Sequence changes in a minibinder against a 2'-5' RNA ligase from Lacrimispora

The target was a 2'-5' RNA ligase from Lacrimispora; the sequence used may be one domain of the protein.
Target sequence: MDTRTIMIFPEFHNMDVIHFYRDQYDPLSAFVRPHITLVFPFQSNMSNDRLDKHIKDKLMNIKSFELILHGVSKHPDELGNYLFLDIIEGKEHIHEIHEKLYSDQLEEYKKGCPYTPHLTLGNLDSIDKLDKAYLDVSICDETFRTVINTISVEMIGPQGESLIISEHKLSE
The binder was a minibinder of 67 residues.
Starting design: MKHRGFKLKNPEDFRYFIVRVGKKKSEFENAPPEEKEALREEIRAFLKKYLLEESAEAYLEEYFPLR

The two are predicted to dock like this:
Amino acid sequence: MDTRTIMIFPEFHNMDVIHFYRDQYDPLSAFVRPHITLVFPFQSNMSNDRLDKHIKDKLMNIKSFELILHGVSKHPDELGNYLFLDIIEGKEHIHEIHEKLYSDQLEEYKKGCPYTPHLTLGNLDSIDKLDKAYLDVSICDETFRTVINTISVEMIGPQGESLIISEHKLSE
Amino acid sequence: MKHRGFKLKNPEDFRYFIVRVGKKKSEFENAPPEEKEALREEIRAFLKKYLLEESAEAYLEEYFPLR
């Protein structure tokens, strides 16, 4: 039984800024690239071919779109104190893709809670550390801009490794 | 070995769980025998934070045995 995700892996000209903060504040920085999750990890015996067909069918009419990130926000939670890089353009496209992907064959894996697309910069182990990380990153005045044209299927390895097993191009 | 699903309280925590439990597996494997019982109780508490109760006990028995 494989564990897979469906993700956007954005690429920006100033990506080193994101890497710099993730290396300090995100325990996952060595395991997975900066990403926006569309379909959260699910354990399934579905074949890769069947999953790829589902994705292709759902994304048939979805066009490439602009993604702009700027600013950070704090999201303390029971199991983590998250620092997100905020999406200021592209949320509606991402939300639409998320909903389409979770229809039909993946509907059984969808949670009933609201979806807020985000790119995680950190997960700190206390509110005090989150507040310090927030202040540190908040002096950054960078804007991250790109065009999203690819949706990726990732298989998560037994130690949390990230293996890209297929890519799906959006329409131009 | 059988494919066995475990049930997370929140699927979004999956990779954090896998990375963190991987460190626990290494620590447990390398721990002196006299320390394994106490470490196993700490790991039980860790597993209960991430996994539903029955999944946590099954995971503990499979990956953190005392024998």
């Amino acid at each position: 039984m494989d564990t897979r995700t469906i993700m956007i892996f954005p690429e920006f000209h100033n990506m080193d800024v994101i890497h710099f903060y993730r290396d300090q504040y995100d325990p996952l920085s060595a395991f997975v690239r900066p990403h926006i999750t569309l379909v959260f990890p699910f354990q399934s015996n579905m074949s890769n071919d069947r999953l790829d067909k589902h994705i292709k069918d759902k994304l048939m009419n979805i066009k490439s779109f602009e993604l702009i990130l700027h600013g950070v926000s704090k999201h303390p939670d029971e199991l983590g104190n998250y620092l997100f890089l905020d999406i200021i353009e592209g949320k509606e496209h991402i939300h639409e893709i998320h909903e389409k992907l979770y229809s039909d064959q993946l509907e059984e894996y969808k949670k009933g809670c609201p979806y807020t697309p985000h790119l995680t910069l950190g997960n700190l182990d206390s509110i005090d550390k989150l507040d310090k990380a927030y202040l540190d990153v908040s002096i950054c005045d960078e804007t991250f801009r790109t065009v999203i044209n690819t949706i990726s299927v990732e298989m998560i390895g037994p130690q949390g490794e990230s293996l890209i097993i297929s890519e799906h191009k959006l329409s131009e | 070995m059988k494919h066995r699903g475990f049930k997370l309280k929140n699927p979004e925590d999956f990779r954090y769980f896998i990375v963190r439990v991987g460190k626990k597996k290494s620590e447990f494997e390398n721990a002196p025998p006299e320390e394994k019982e106490a470490l196993r109780e700490e790991i039980r508490a860790f597993l209960k934070k991430y996994l539903l109760e029955e999944s946590a006990e099954a995971y503990l028995e499979e990956y953190f045995p005392l024998r």

The site combined target strands, carrying T3, F42, Q43, Y82, N123, E154, I156 and G160, with loops that supplied P27, L28, F31, V32, F40, P41, L79, K111, P158 and Q159. It therefore offered greasy surface, one prominent acid (E154) and one base (K111). The starting binder met it mainly through its first helix, where F14, R15, Y16, I18 and V19 faced the target. The preceding loop, N10 to E12, lay near K111 and F40, and K49 and Y50 of the second helix reached L79.

Both the structures and the verdicts on binding were computed, not measured: whether a replacement strengthened, weakened or preserved binding was judged by calculation alone. Each mutant was compared with the best design up to that point, called the template.

1. The first mutant carried K2E, in the loop at the binder's N-terminus. K2 had made no lasting contact with the target. The replacement was predicted to be beneficial, and E2 entered the template. In the model, the backbone of E2 hydrogen-bonded to the target's Q43, and the neighbouring M1 settled against P41, F42 and Q43, while Y50 lost its contact with L79. Because the new bond came from the backbone, the contacts do not show what the glutamate side chain itself contributed.

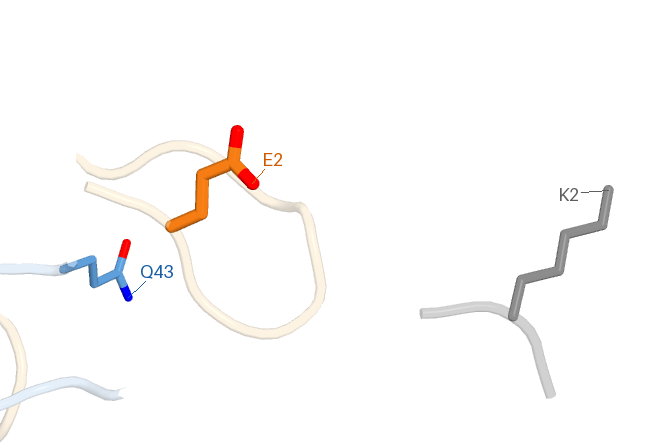
Close-up of K2E with the old binder laid onto the new pose, showing the old side chain in gray, the new one in orange and the target's Q43 in blue. Dashes in these pictures mark polar contacts in a single prediction; only those that persist from model to model count as bonds in the text.

2. The second mutant combined E2R, F14W and R15D. In the template, the backbone of E2 bonded to Q43, and F14 lay against the target's T3, P41 and I156. R15 formed a salt bridge with E154, touched L28, V32, I156 and G160, and hydrogen-bonded to the backbone of G160. Together the replacements were predicted to be severely deleterious, and the template stood. The model no longer placed the binder reliably, so no new contacts can be described. A likely contributor was R15D, which would set a negative charge near the acidic E154, but the trio does not isolate it.

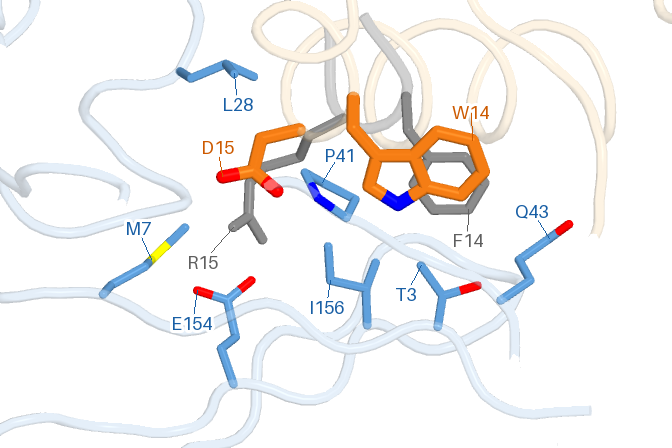
Close-up of F14W and R15D, with the target's T3, L28, P41, E154 and I156 among the residues drawn.

3. The third mutant carried Y16W, on the first helix. Y16 had hydrogen-bonded to the target's D26 and lain against P27, L28, Y82 and N123. By the score the mutant was inferior, and Y16 was kept. W16 still met P27, L28 and N123, but the contacts with D26 and Y82 were gone, as was that of the binder's D13 with L79. Tryptophan is bulkier than tyrosine and lacks its hydroxyl, and the larger ring may have suited this spot less well.

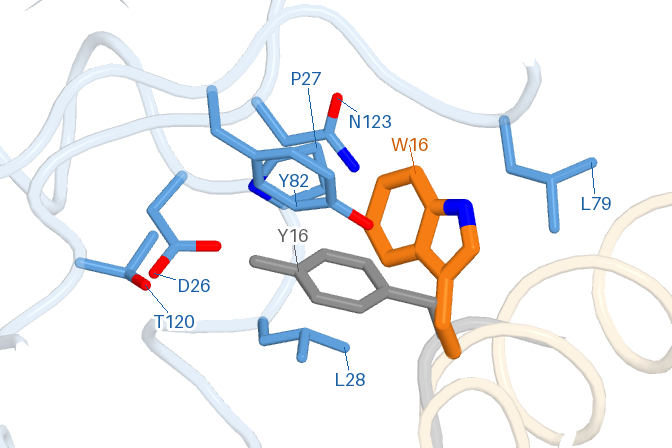
Close-up of Y16W, with the target's D26, P27, L28, Y82 and N123 among the residues drawn.

4. The fourth mutant paired H3Y with F14Y. H3 had made only slight contact with the target's P158, whereas F14 sat against T3, P41 and I156. Predicted affinity was higher, and both tyrosines joined the template. The side chain of Y3 now hydrogen-bonded to the backbone of P158, and Y14 kept all its earlier neighbours while adding a hydrogen bond to T3. Tyrosine offers an aromatic ring together with a polar hydroxyl, which probably suited these mixed surroundings; the pair leaves open which replacement mattered more.

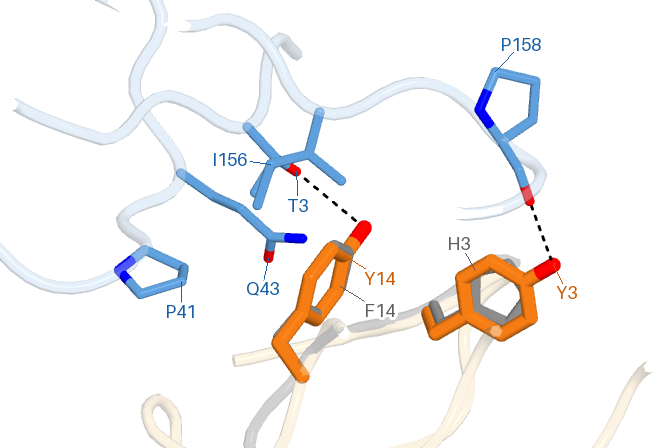
Close-up of H3Y and F14Y, with the target's T3, P41, I156 and P158 among the residues drawn.

5. The fifth mutant carried E12Y, in the loop before the first helix. E12 had rested against the target's F40. The replacement was predicted to be neutral, so the template was unchanged. Y12 touched the same phenylalanine and nothing further, which suggests that the added ring found no additional partner.

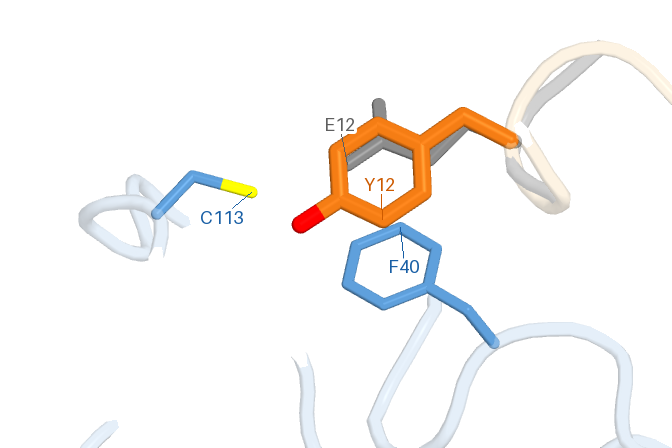
Close-up of E12Y, with the target's F40 and C113 drawn.

6. The sixth mutant combined K9W, Y14F and Y16F. K9 had only grazed the target's K111; Y14 hydrogen-bonded to T3 and lay against T3, P41 and I156; Y16 bonded to D26 and touched P27, L28, Y82 and N123. The combination was predicted to be damaging and was not carried forward. W9 made no lasting contact. F14 kept its neighbours but not its hydrogen bond, and F16 lost both D26 and Y82. Elsewhere, R15 gained a bond to the backbone of E161, while R20 lost one to the backbone of N123. Removing two hydroxyls from partly polar surroundings may explain the drop, though K9W cannot be excluded.

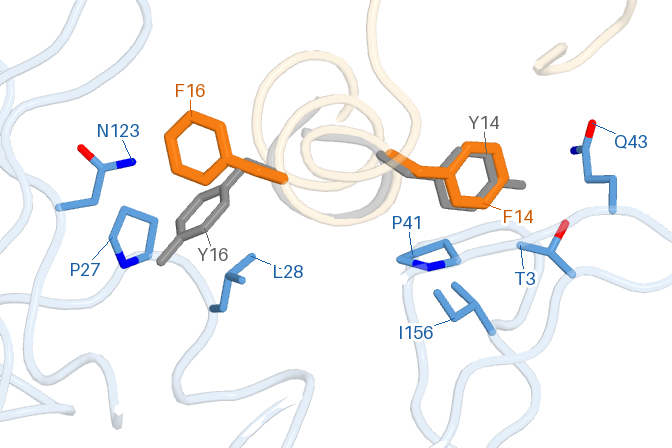
Close-up of Y14F and Y16F, with the target's T3, P27, L28, P41, N123 and I156 among the residues drawn.

7. The seventh mutant carried E12V, at the loop position that touched the target's F40. It scored about level with the template, which was retained. V12 kept the contact with F40. Acidic, aromatic and aliphatic side chains had now given similar predictions here, so the position appeared undemanding.

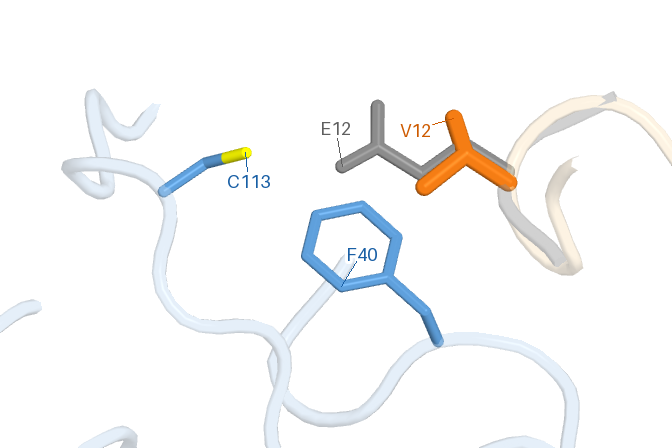
Close-up of E12V, with the target's F40 and C113 drawn.

8. The eighth mutant combined E2Q, R15E and Y16H. The template's E2 bonded through its backbone to Q43, R15 held E154 and the G160 backbone, and Y16 spanned D26, P27, L28, Y82 and N123. Predicted affinity was far lower, and none of the three was adopted. With no dependable placement of the binder, the new contacts are unknown. Reversing the charge at position 15, opposite E154, is a plausible cause, but the other two replacements were present as well.

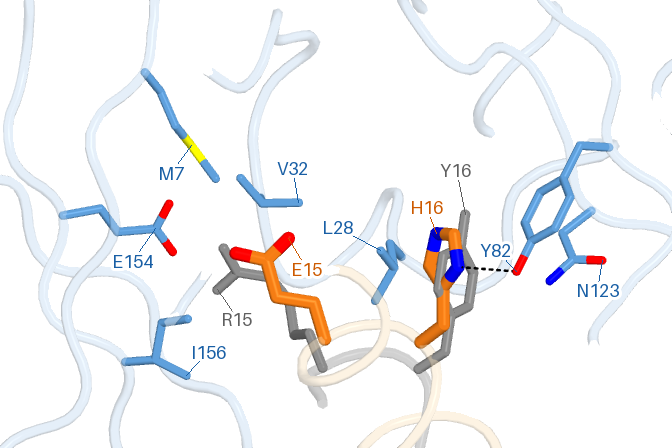
Close-up of R15E and Y16H, with the target's L28, V32, Y82, N123, E154 and I156 among the residues drawn.

9. The ninth mutant carried R15K alone. R15 had joined a salt bridge to E154 with a hydrogen bond to the backbone of G160 and contacts with L28, V32, I156 and G160. The mutant was inferior by the score, and arginine stayed. K15 preserved the salt bridge and touched L28 and I156, but lost V32, G160 and the backbone bond. New contacts arose elsewhere: E12 paired with K111, Y16 touched D26 and I18 touched G160. Lysine carries the same charge but fewer N–H groups than arginine, so it was probably less able to serve E154 and the backbone together.

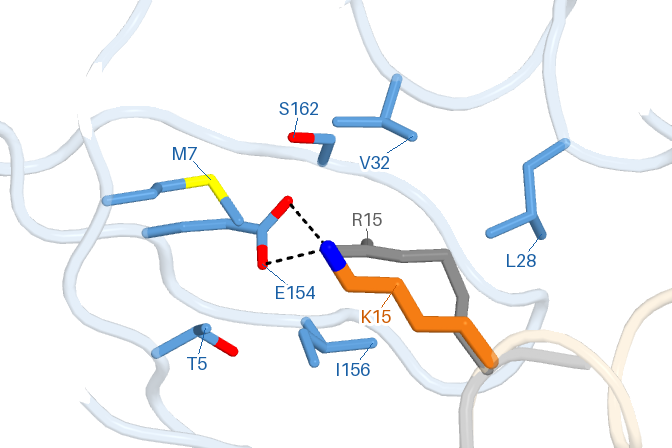
Close-up of R15K, with the target's L28, V32, E154 and I156 among the residues drawn.

10. The tenth mutant carried D13N, at the end of the loop before the first helix. D13 had lain against the target's L79. The replacement was predicted to be tolerated without gain, and D13 remained. N13 kept L79 and added a hydrogen bond to Y82. That extra bond evidently brought no clear predicted advantage, and the contacts do not say why.

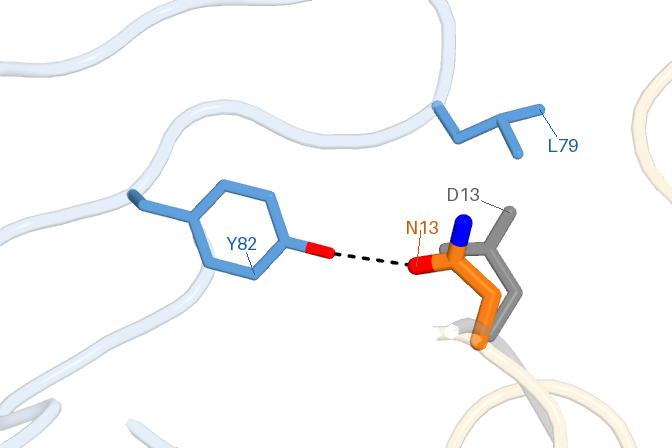
Close-up of D13N, with the target's L79 and Y82 drawn.

11. The eleventh mutant carried R20Y, on the first helix. The side chain of R20 had hydrogen-bonded to the backbone of the target's N123. The prediction was neutral, and the template stayed as it was. Y20 also hydrogen-bonded to N123 and gained contact with P27. One modest set of contacts seems to have stood in for another.

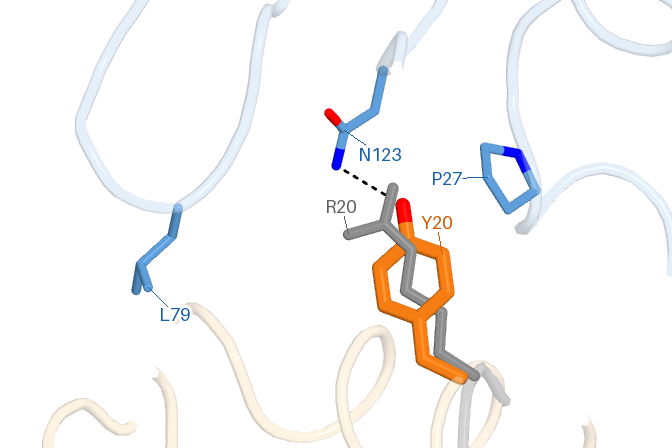
Close-up of R20Y, with the target's P27, L79 and N123 drawn.

12. The twelfth mutant combined E12Q, R15K and Y16L. E12 touched F40, R15 held E154 and the backbone of G160, and Y16 reached D26, P27, L28, Y82 and N123. The set was predicted to be deleterious and was set aside. Q12 still met F40, and K15 kept E154, L28, I156 and G160 but not V32 or the backbone bond. L16 retained only P27 and L28, and R20 lost its bond to N123. Leucine has neither ring nor hydroxyl, which may have added to the cost of R15K, already unfavorable alone.

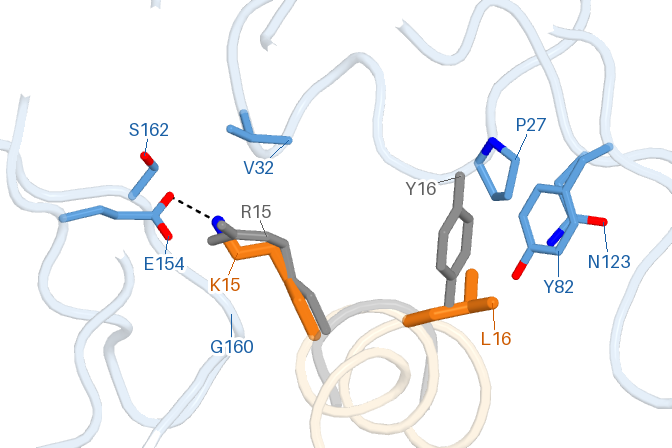
Close-up of R15K and Y16L, with the target's P27, V32, Y82, N123, E154 and G160 among the residues drawn.

13. The thirteenth mutant carried E2R alone. E2 had bonded to Q43 through its backbone. Predicted affinity was essentially unchanged, and E2 was kept. R2 made the same backbone bond; nearby, N10 gained a hydrogen bond to the target's K111 while P11 lost contact with it. A bond made by the backbone can survive a change of side chain, which is consistent with the neutral result.

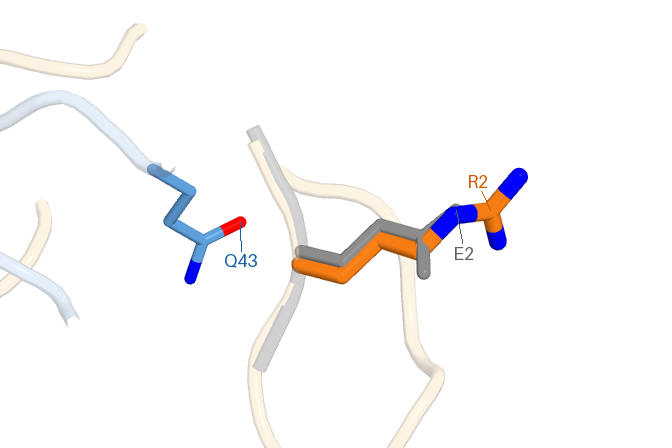
Close-up of E2R, with the target's Q43 drawn.

14. The fourteenth mutant paired Y14H with R15L. Y14 had bonded to T3 and lain against T3, P41 and I156, beside R15 with its salt bridge to E154. The pair was predicted to be strongly damaging, and the template was untouched. Again the model gave no trustworthy arrangement at the interface. Leucine cannot pair with E154, a probable part of the loss, although the share due to Y14H is unresolved.

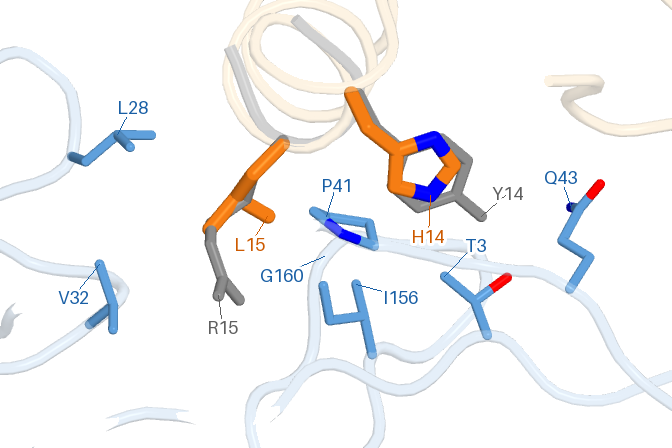
Close-up of Y14H and R15L, with the target's T3, L28, V32, P41, I156 and G160 among the residues drawn.

15. The fifteenth mutant combined D13E, R20Q and V21A. D13 touched L79, R20 bonded to the backbone of N123, and V21 had no lasting contact. The mutant was superior by the score, and all three replacements entered the template. E13 kept L79 and hydrogen-bonded to Y82, Q20 only brushed P27, and A21 remained without a steady partner. N10 gained a bond to K111 and Y50 one to the backbone of L79, whereas Y16 lost D26 and Y82. These mixed contacts do not explain the gain, nor can it be assigned to any one replacement.

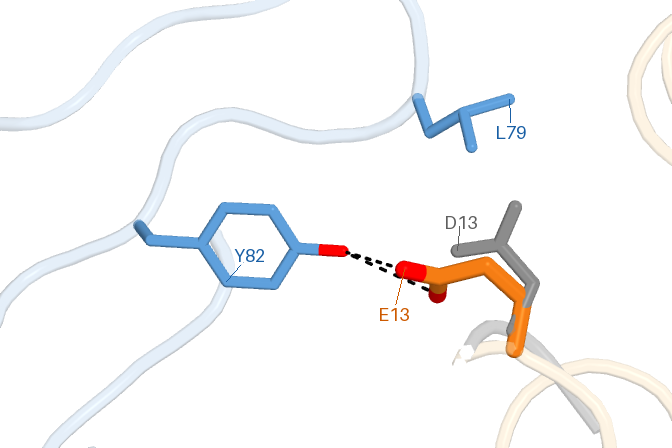
Close-up of D13E, with the target's L79 and Y82 drawn.

16. The sixteenth mutant combined E13D, I18E and V19E. E13 met L79 and Y82, I18 lay against Q159, and V19 sat against L28 and F31. Predicted affinity was much lower, and the template was kept. The binder could not be placed with confidence. Setting a charged glutamate where V19 met two hydrophobic residues was probably unfavorable, but the three effects were not separated.

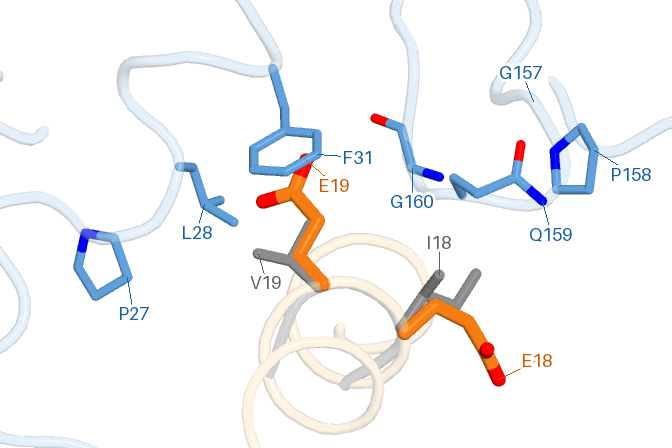
Close-up of I18E and V19E, the variant laid onto the earlier design's pose, with the target's L28, F31 and Q159 among the residues drawn.

17. The seventeenth mutant combined P11D, Y14F and Y16D. P11 had made faint contact with P41 and K111; Y14 bonded to T3 and touched T3, P41 and I156; Y16 now lay against P27, L28 and N123. The mutant was predicted to be inferior, and its replacements were dropped. D11 formed a salt bridge with K111, but F14 lost its hydrogen bond and D16 touched only L28. M1 lost F42, E2 its backbone bond to Q43, and Y3 its bond to P158. The new salt bridge apparently did not compensate, perhaps because a small charged residue replaced an aromatic ring at position 16.

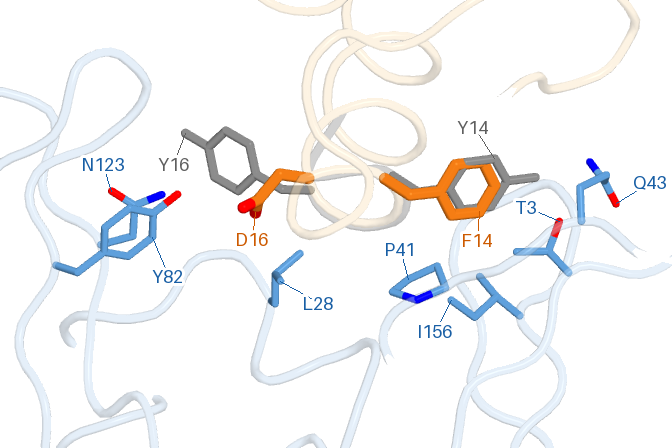
Close-up of Y14F and Y16D, with the target's T3, L28, P41, Y82, N123 and I156 among the residues drawn.

The best design overall was the fifteenth mutant, carrying K2E, H3Y, D13E, F14Y, R20Q and V21A. It was predicted to be far superior to the starting design.
Final design: MEYRGFKLKNPEEYRYFIVQAGKKKSEFENAPPEEKEALREEIRAFLKKYLLEESAEAYLEEYFPLR

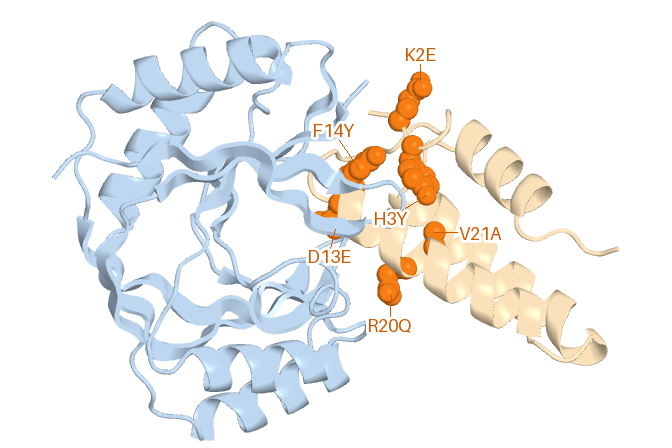
The whole final complex, with the target in pale blue, the binder in pale orange and the side chains that differ from the start as orange spheres.

What this target wants from a binder, as far as the predictions show, is a first helix that combines aromatic, basic and aliphatic side chains. Position 15 favored arginine, which served E154, the G160 backbone and nearby hydrophobic residues together; lysine alone was worse, and mutants with an acid or leucine there fared far worse, always alongside other changes. Position 16 favored tyrosine: tryptophan alone was inferior, and every combination that replaced this residue lost ground. Position 14 appeared to suit tyrosine, which touched T3, P41 and I156 and bonded to T3, though no mutant tested it alone. Positions 18 and 19 probably need uncharged, hydrophobic side chains, on the evidence of one combined mutant.

The surrounding loop was more permissive. Position 12 tolerated glutamate, tyrosine or valine against F40, and position 2 accepted glutamate or arginine while its backbone held Q43. Tyrosine at position 3 and glutamate at position 13 came with gains, but only in company. The predictions therefore favor keeping R15 and Y16, avoiding acids near E154 and charges against L28 and F31, and exploring variation first at positions 2, 12 and 20.